The target is a type IV toxin-antitoxin system AbiEi family antitoxin from Microbacterium.

Target sequence: MTFVYFPDDALSATELAAARLDGHLIELGAGYLAADSPDTPWMRARSLRPVLGDVLAATHRTAAWVHGALDEAPPRWEVQRCSPHRLHRIPDWRLDYRDLQILPADLVRMAGVHITTPARTVADLARPDTGDPETLAALLSLLPEAATAALDWFRDNPGRPGARAARETLQEWLRTR

Starting minibinder: MTRDQKLFVKALVLFHIKLIKKLGINANVDQYIEFMRFDLDDYMKDMSEEEAKAVFEYARKAADELAKR

Folding the sequences together gives this model.
Amino acid sequence: MTFVYFPDDALSATELAAARLDGHLIELGAGYLAADSPDTPWMRARSLRPVLGDVLAATHRTAAWVHGALDEAPPRWEVQRCSPHRLHRIPDWRLDYRDLQILPADLVRMAGVHITTPARTVADLARPDTGDPETLAALLSLLPEAATAALDWFRDNPGRPGARAARETLQEWLRTR
Amino acid sequence: MTRDQKLFVKALVLFHIKLIKKLGINANVDQYIEFMRFDLDDYMKDMSEEEAKAVFEYARKAADELAKR
């Protein structure tokens, strides 16, 4: 059985926590799965449905995790708006929200949620103000071709903060690989 | 297929190869595709028949090439 269990759906948060302590469940994203069930990109994306709904997209480290660059989920869910309307305040300490809309060309859909494409994820991680060098390195090791795709993304999306430094980082990575 | 689609499918294939090898399962290309079939079908569900065929063929080619590493 390969399902993600969410609190207060079929089982309460207390029942899920007890099952985890008994070794029957492991945590994945915002939910739990059976301890003998492997996680997959679909399961990772599915686990984020309570957080993302249909108006947020997973970005940065969260998107990299879904793509398989990270073995463990990041401590905060990095998300951005993919709807045109500004969202309600979000009090969840695990949610790192950015109000800048991501357009469909930069998104892939899996398990009913939006995730930034590998190229856009590399572009985001390469920027010094929002990025993470270790996660960037892991994603580029997995998908070396995404470096060139991200450089093309910056060319096609000029004027982004930190773009020069991000492009320099990606160009240097390509030279030294 | 677009470059973005190829990158996403490659990531999906690499994930499943790593997972299956970690579990100690010897798999051929057909078996890798069957293990990831649910993920692929979800990804392709809104594609035309022609696009879905291209994605499936790319995934098979990628699995064959990447599993040998």
């Amino acid at each position: 059985m390969t399902f993600v269990y969410f609190p207060d759906d079929a089982l309460s948060a207390t029942e899920l926590a007890a099952a985890r302590l008994d070794g029957h469940l492991i945590e994945l994203g915002a939910g739990y799965l059976a301890a003998d069930s492997p996680d997959t990109p679909w399961m990772r994306a599915r686990s984020l449905r309570p957080v993302l709904g249909d108006v947020l997209a997973a970005t940065h480290r969260t998107a990299a995790w879904v793509h398989g660059a990270l073995d463990e989920a990041p401590p905060r869910w990095e998300v951005q708006r993919c709807s045109p309307h500004r969202l309600h305040r979000i009090p969840d300490w695990r949610l790192d929200y950015r109000d800048l809309q991501i357009l469909p060309a930069d998104l892939v859909r899996m398990a009913g949620v939006h995730i930034t494409t590998p190229a856009r994820t590399v572009a985001d991680l390469a920027r010094p103000d929002t990025g993470d060098p270790e996660t960037l390195a892991a994603l580029l090791s997995l998908l070396p071709e995404a470096a060139t795709a991200a450089l093309d993304w910056f060319r096609d999306n000029p004027g982004r903060p930190g773009a020069r430094a991000a492009r320099e980082t990606l160009q240097e990575w390509l030279r030294t690989r | 297929m677009t470059r973005d689609q190829k990158l996403f499918v490659k990531a999906l294939v690499l994930f499943h190869i790593k997972l299956i090898k970690k579990l100690g399962i010897n798999a051929n290309v057909d078996q890798y595709i069957e293990f990831m079939r649910f993920d692929l079908d979800d990804y392709m569900k809104d594609m035309s028949e022609e696009e879905a065929k291209a994605v499936f063929e790319y995934a098979r080619k990628a699995a064959d090439e990447l599993a040998k590493r």

Every structure and outcome we discuss is a computational prediction, and none has been checked by experiment.

## Mutant 1: F15L

We begin with F15L, which is predicted to bind far worse than the starting design, our first template. On the binder's first helix, F15 rests against the target's D39, T40, P41, R44 and G68. Leucine reaches only T40 and P41. It is still hydrophobic, but probably too small for this site, and new contacts from the binder's H16 and D39 to T40 do not compensate. We keep F15.

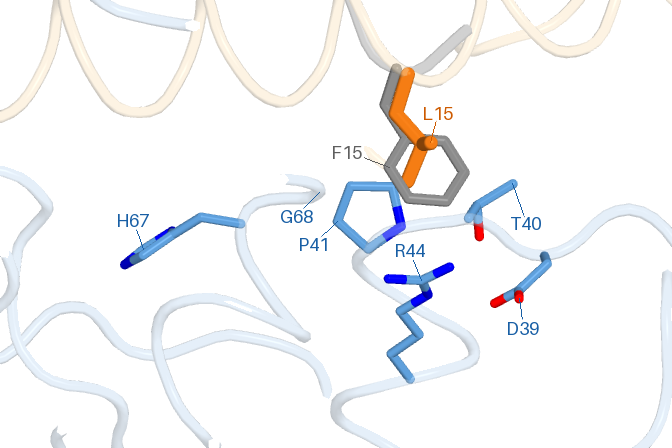
F15L, with the old side chain in gray, the new one in orange, and target residues including T40, P41 and R44 in blue. Each close-up shows one of several predicted models, with close polar atoms joined by dashes; the text follows the consensus of the predictions, so the two can differ.

## Mutant 2: L12I/F38H

With L12I/F38H, predicted affinity is higher. L12 leans on the target's P41, whereas isoleucine only grazes P41 and M110. On the second helix, histidine takes over phenylalanine's contact with the target's W42. The binder's H16 also shifts from P41 to T40, and its Y43 leaves the target's V108. These contacts don't readily explain the gain, and we can't credit either mutation alone. Both go into the template.

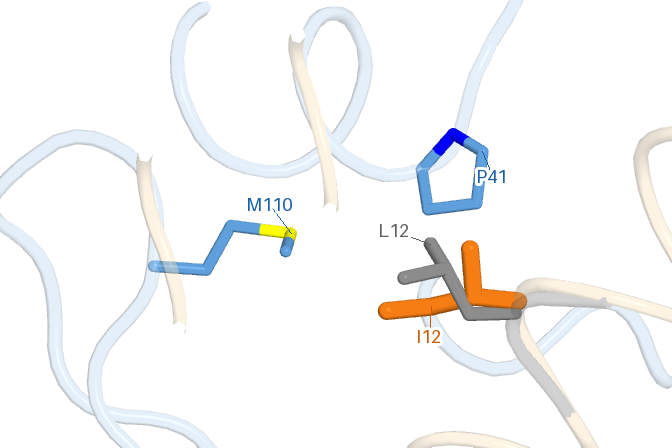
L12I beside the target's P41 and M110.

## Mutant 3: K18E

Next comes K18E, and predicted affinity is much lower. K18, on the first helix, forms a salt bridge with the target's D71. Glutamate puts a negative charge beside that aspartate, probably turning attraction into repulsion. The lysine stays.

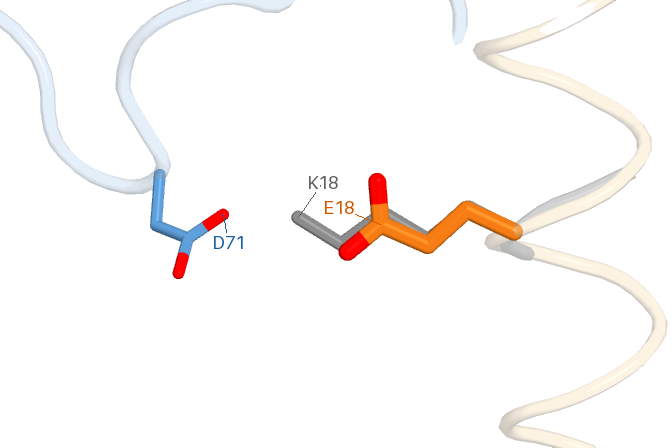
K18E and the target's D71.

## Mutant 4: K10R/F15I

K10R/F15I is predicted to bind far worse. On the first helix, arginine preserves K10's salt bridge to the target's E145 but loses its contact with L143. Isoleucine at 15 holds on to the target's P41 and G68, giving up D39, T40 and R44. That echoes F15L, although either mutation could contribute here. We take neither.

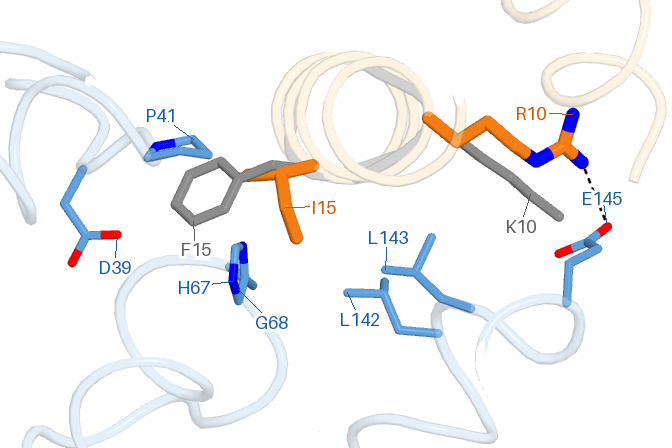
K10R/F15I among target residues including P41, G68, L143 and E145.

## Mutant 5: F15I/D42P

For F15I/D42P, predicted affinity is far lower, and no reliable binding position emerges. In the template, D42 on the second helix touches the target's W42 and hydrogen bonds to the backbone of A111. Proline lacks that polar side chain and may distort the helix, on top of the loss of F15's ring. We can't separate these effects, and the template stands.

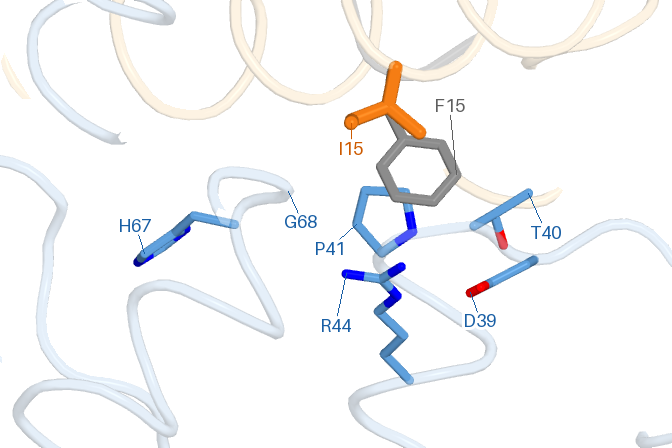
F15I with the target's D39, T40, P41, R44, H67 and G68.

## Mutant 6: I12Y

Now take I12Y, which is predicted to bind much worse. Tyrosine presses against the target's P41 and M110, which isoleucine only brushes. The binder's D42 gains a hydrogen bond to the target's W42, but the binder's D39 loses its bond to that residue's backbone. Perhaps the bulky ring disturbs the neighboring fit, so closer contact need not help. We retain I12.

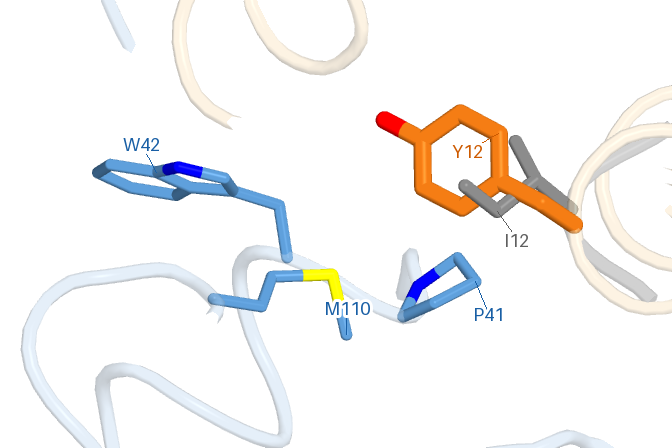
I12Y near the target's P41, W42 and M110.

## Mutant 7: D39N

D39N gives a much lower predicted affinity. The binder's D39, on the second helix, lies against the target's W42 and hydrogen bonds to its backbone. Asparagine is similar in size but neutral, so the charged carboxylate may be the better partner there. The mutant's placement is too uncertain to check that idea. Aspartate remains.

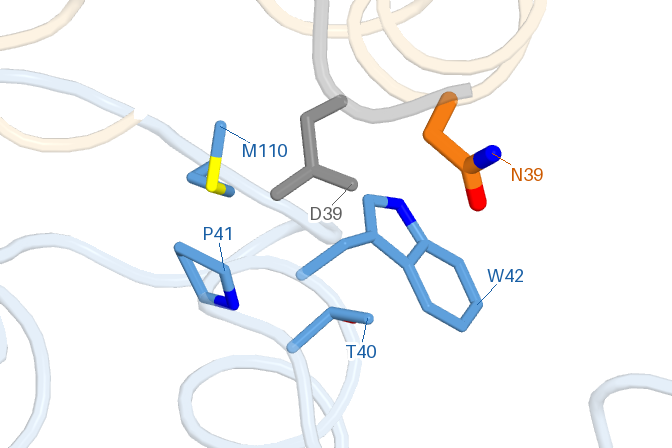
D39N laid onto the template's pose, with the target's T40, P41, W42 and M110.

## Mutant 8: L7K/H38Y

The pair L7K/H38Y is predicted to bind far worse, with no dependable model of the complex. The template's L7, on the first helix, nestles against the target's P118, E145 and A146, while H38 meets W42. Lysine may pay a price for burying its charge, and tyrosine may fit poorly beside W42, but their shares are unknown. We discard both.

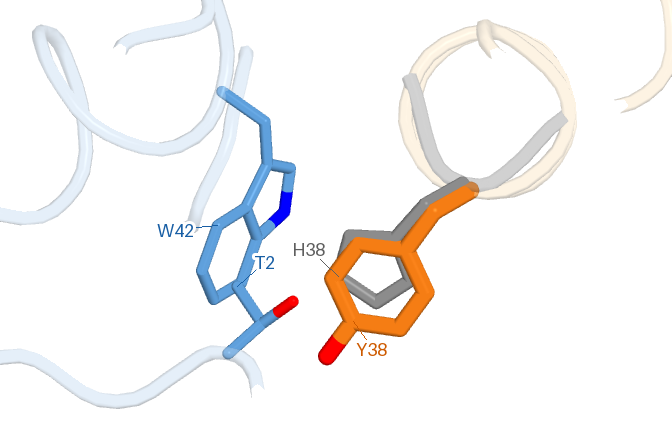
H38Y overlaid on the template's pose, beside the target's T2 and W42.

## Mutant 9: K10Q/K18L

Predicted affinity is far lower with K10Q/K18L. The template's lysines pair with the target's E145 and D71, and neither neutral replacement can form a salt bridge. Losing those attractions is a plausible cause, consistent with K18E, though the new contacts can't be modelled with confidence. We keep both lysines.

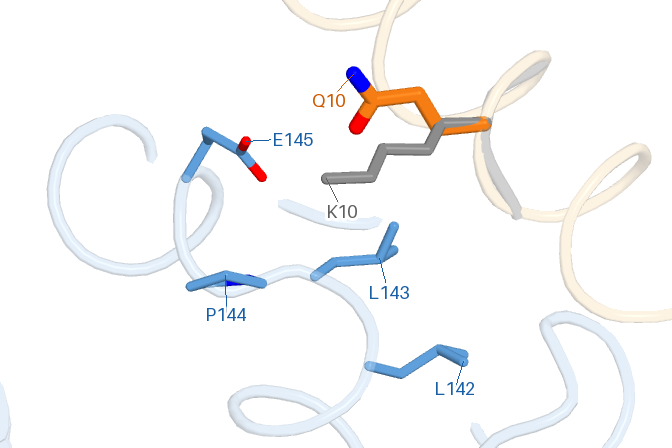
K10Q placed on the template's pose, with the target's L142, L143, P144 and E145.

## Mutant 10: R3E/F8V

R3E/F8V is predicted to bind much worse, and its position on the target is unresolved. Early in the template's first helix, R3 touches the target's A149 and forms a salt bridge with D152, while F8 sits among H67, V108, M110 and P118. Glutamate could repel D152, and valine could leave a largely hydrophobic site underfilled. Either may matter, and neither is carried forward.

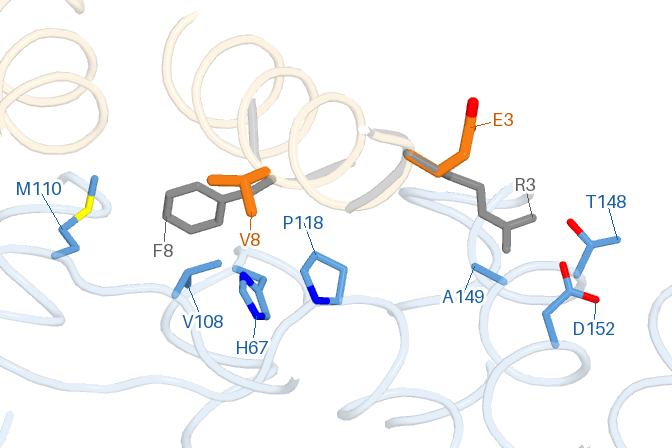
R3E/F8V laid onto the template's pose, with target residues including H67, V108, M110 and D152.

## Mutant 11: L7F

With L7F, predicted affinity is much lower. Phenylalanine keeps leucine's partners and adds the target's A149. Its binder neighbors, however, lose packing against the target: R3 with D152, F8 with P118, and A11 with L143. The larger ring seems to keep the helix from settling properly. Leucine stays.

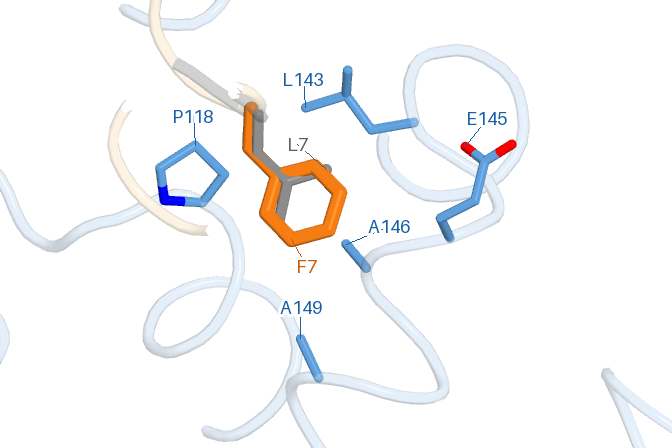
L7F among the target's P118, L143, E145, A146 and A149.

## Mutant 12: H38A

H38A is predicted to bind worse. Histidine lies against the target's W42, which alanine's methyl group scarcely reaches. A ring here probably supplies useful surface against the tryptophan, so we keep H38.

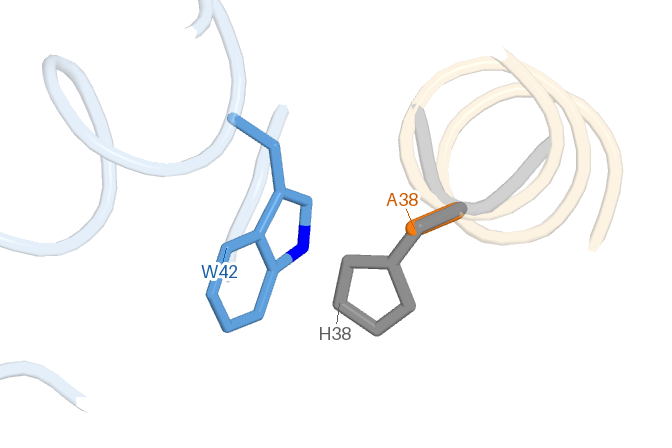
H38A next to the target's W42.

## Mutant 13: H16Y

H16Y is predicted to bind better. On the first helix, histidine contacts the target's T40, while tyrosine spans T40 and P41. The binder's I12 now settles against P41 too, and its Y43 regains the target's V108. The larger ring plausibly completes the fit over this loop and the start of the adjoining helix. This mutant becomes the template.

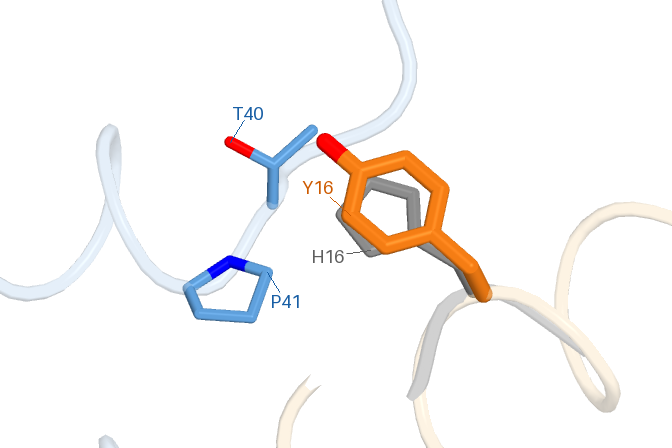
H16Y alongside the target's T40 and P41.

## Mutant 14: Y16R

For Y16R, predicted affinity is far lower. Where tyrosine covers the target's T40 and P41, arginine only skims P38 and T40. The binder's D39 and Y43 also lose their packing with the target's W42 and V108, respectively. A flexible, charged chain appears to be a poor substitute for a ring here. We hold on to Y16.

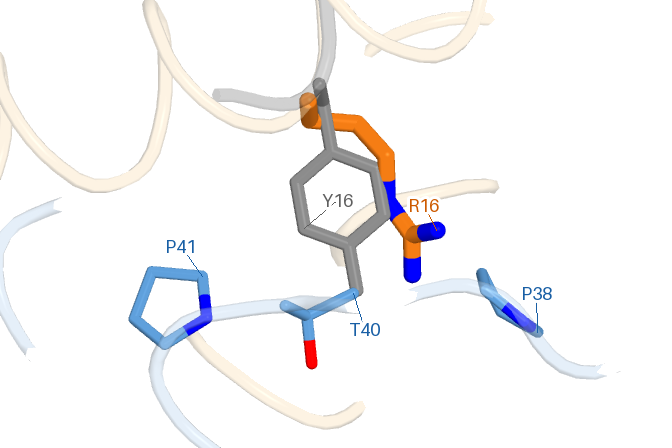
Y16R with the target's P38, T40 and P41.

## Mutant 15: F15W

F15W is predicted to bind worse. Tryptophan retains phenylalanine's partners and adds a hydrogen bond to the backbone of the target's D39. Yet the binder's A11, Y16 and Y43 lose touch with the target's H67, P41 and V108, respectively. The extra bulk may cost more than the bond returns. F15 stays.

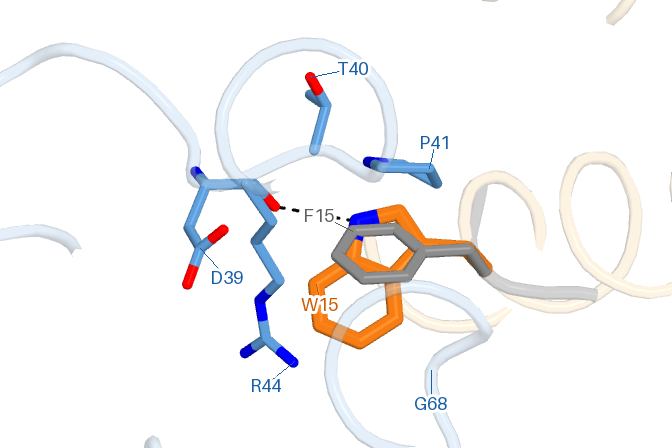
F15W amid the target's D39, T40, P41, R44 and G68.

## What this target wants

Our best design carries L12I/H16Y/F38H and is predicted to bind far better than the start.

Final sequence: MTRDQKLFVKAIVLFYIKLIKKLGINANVDQYIEFMRHDLDDYMKDMSEEEAKAVFEYARKAADELAKR

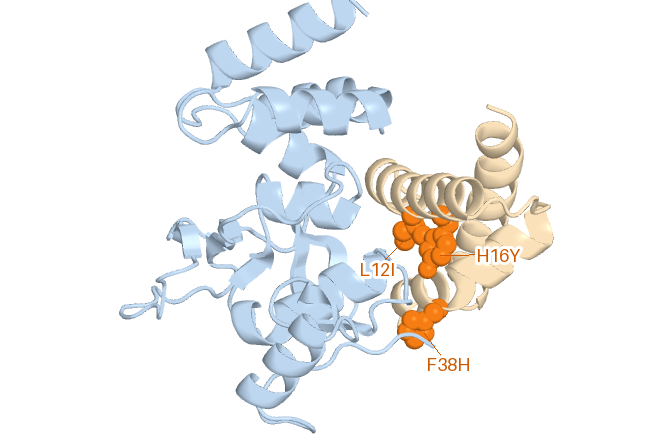
The final complex, with the target in pale blue, the binder in pale orange, and the L12I/H16Y/F38H side chains as orange spheres.

The predictions favor a first helix with a closely fitted hydrophobic face. L7 and F8 sit around the target's P118, and F15 and Y16 around its T40 and P41. Size appears to matter: leucine suits position 7, a modest aliphatic side chain suits 12, and tyrosine suits 16. At 15, phenylalanine beats both smaller and larger replacements.

They also favor positive charges at binder positions 3, 10 and 18, facing the target's D152, E145 and D71, with the clearest evidence at 18. On the second helix, they favor a ring such as histidine at 38 and aspartate at 39, both against the target's W42.

So avoid extra bulk at 7, 12 and 15, negative charge at 18, arginine at 16, alanine at 38 and asparagine at 39. Preserving the binder's R3, F8, K10 and D42 looks prudent too, though we only see them changed alongside other mutations.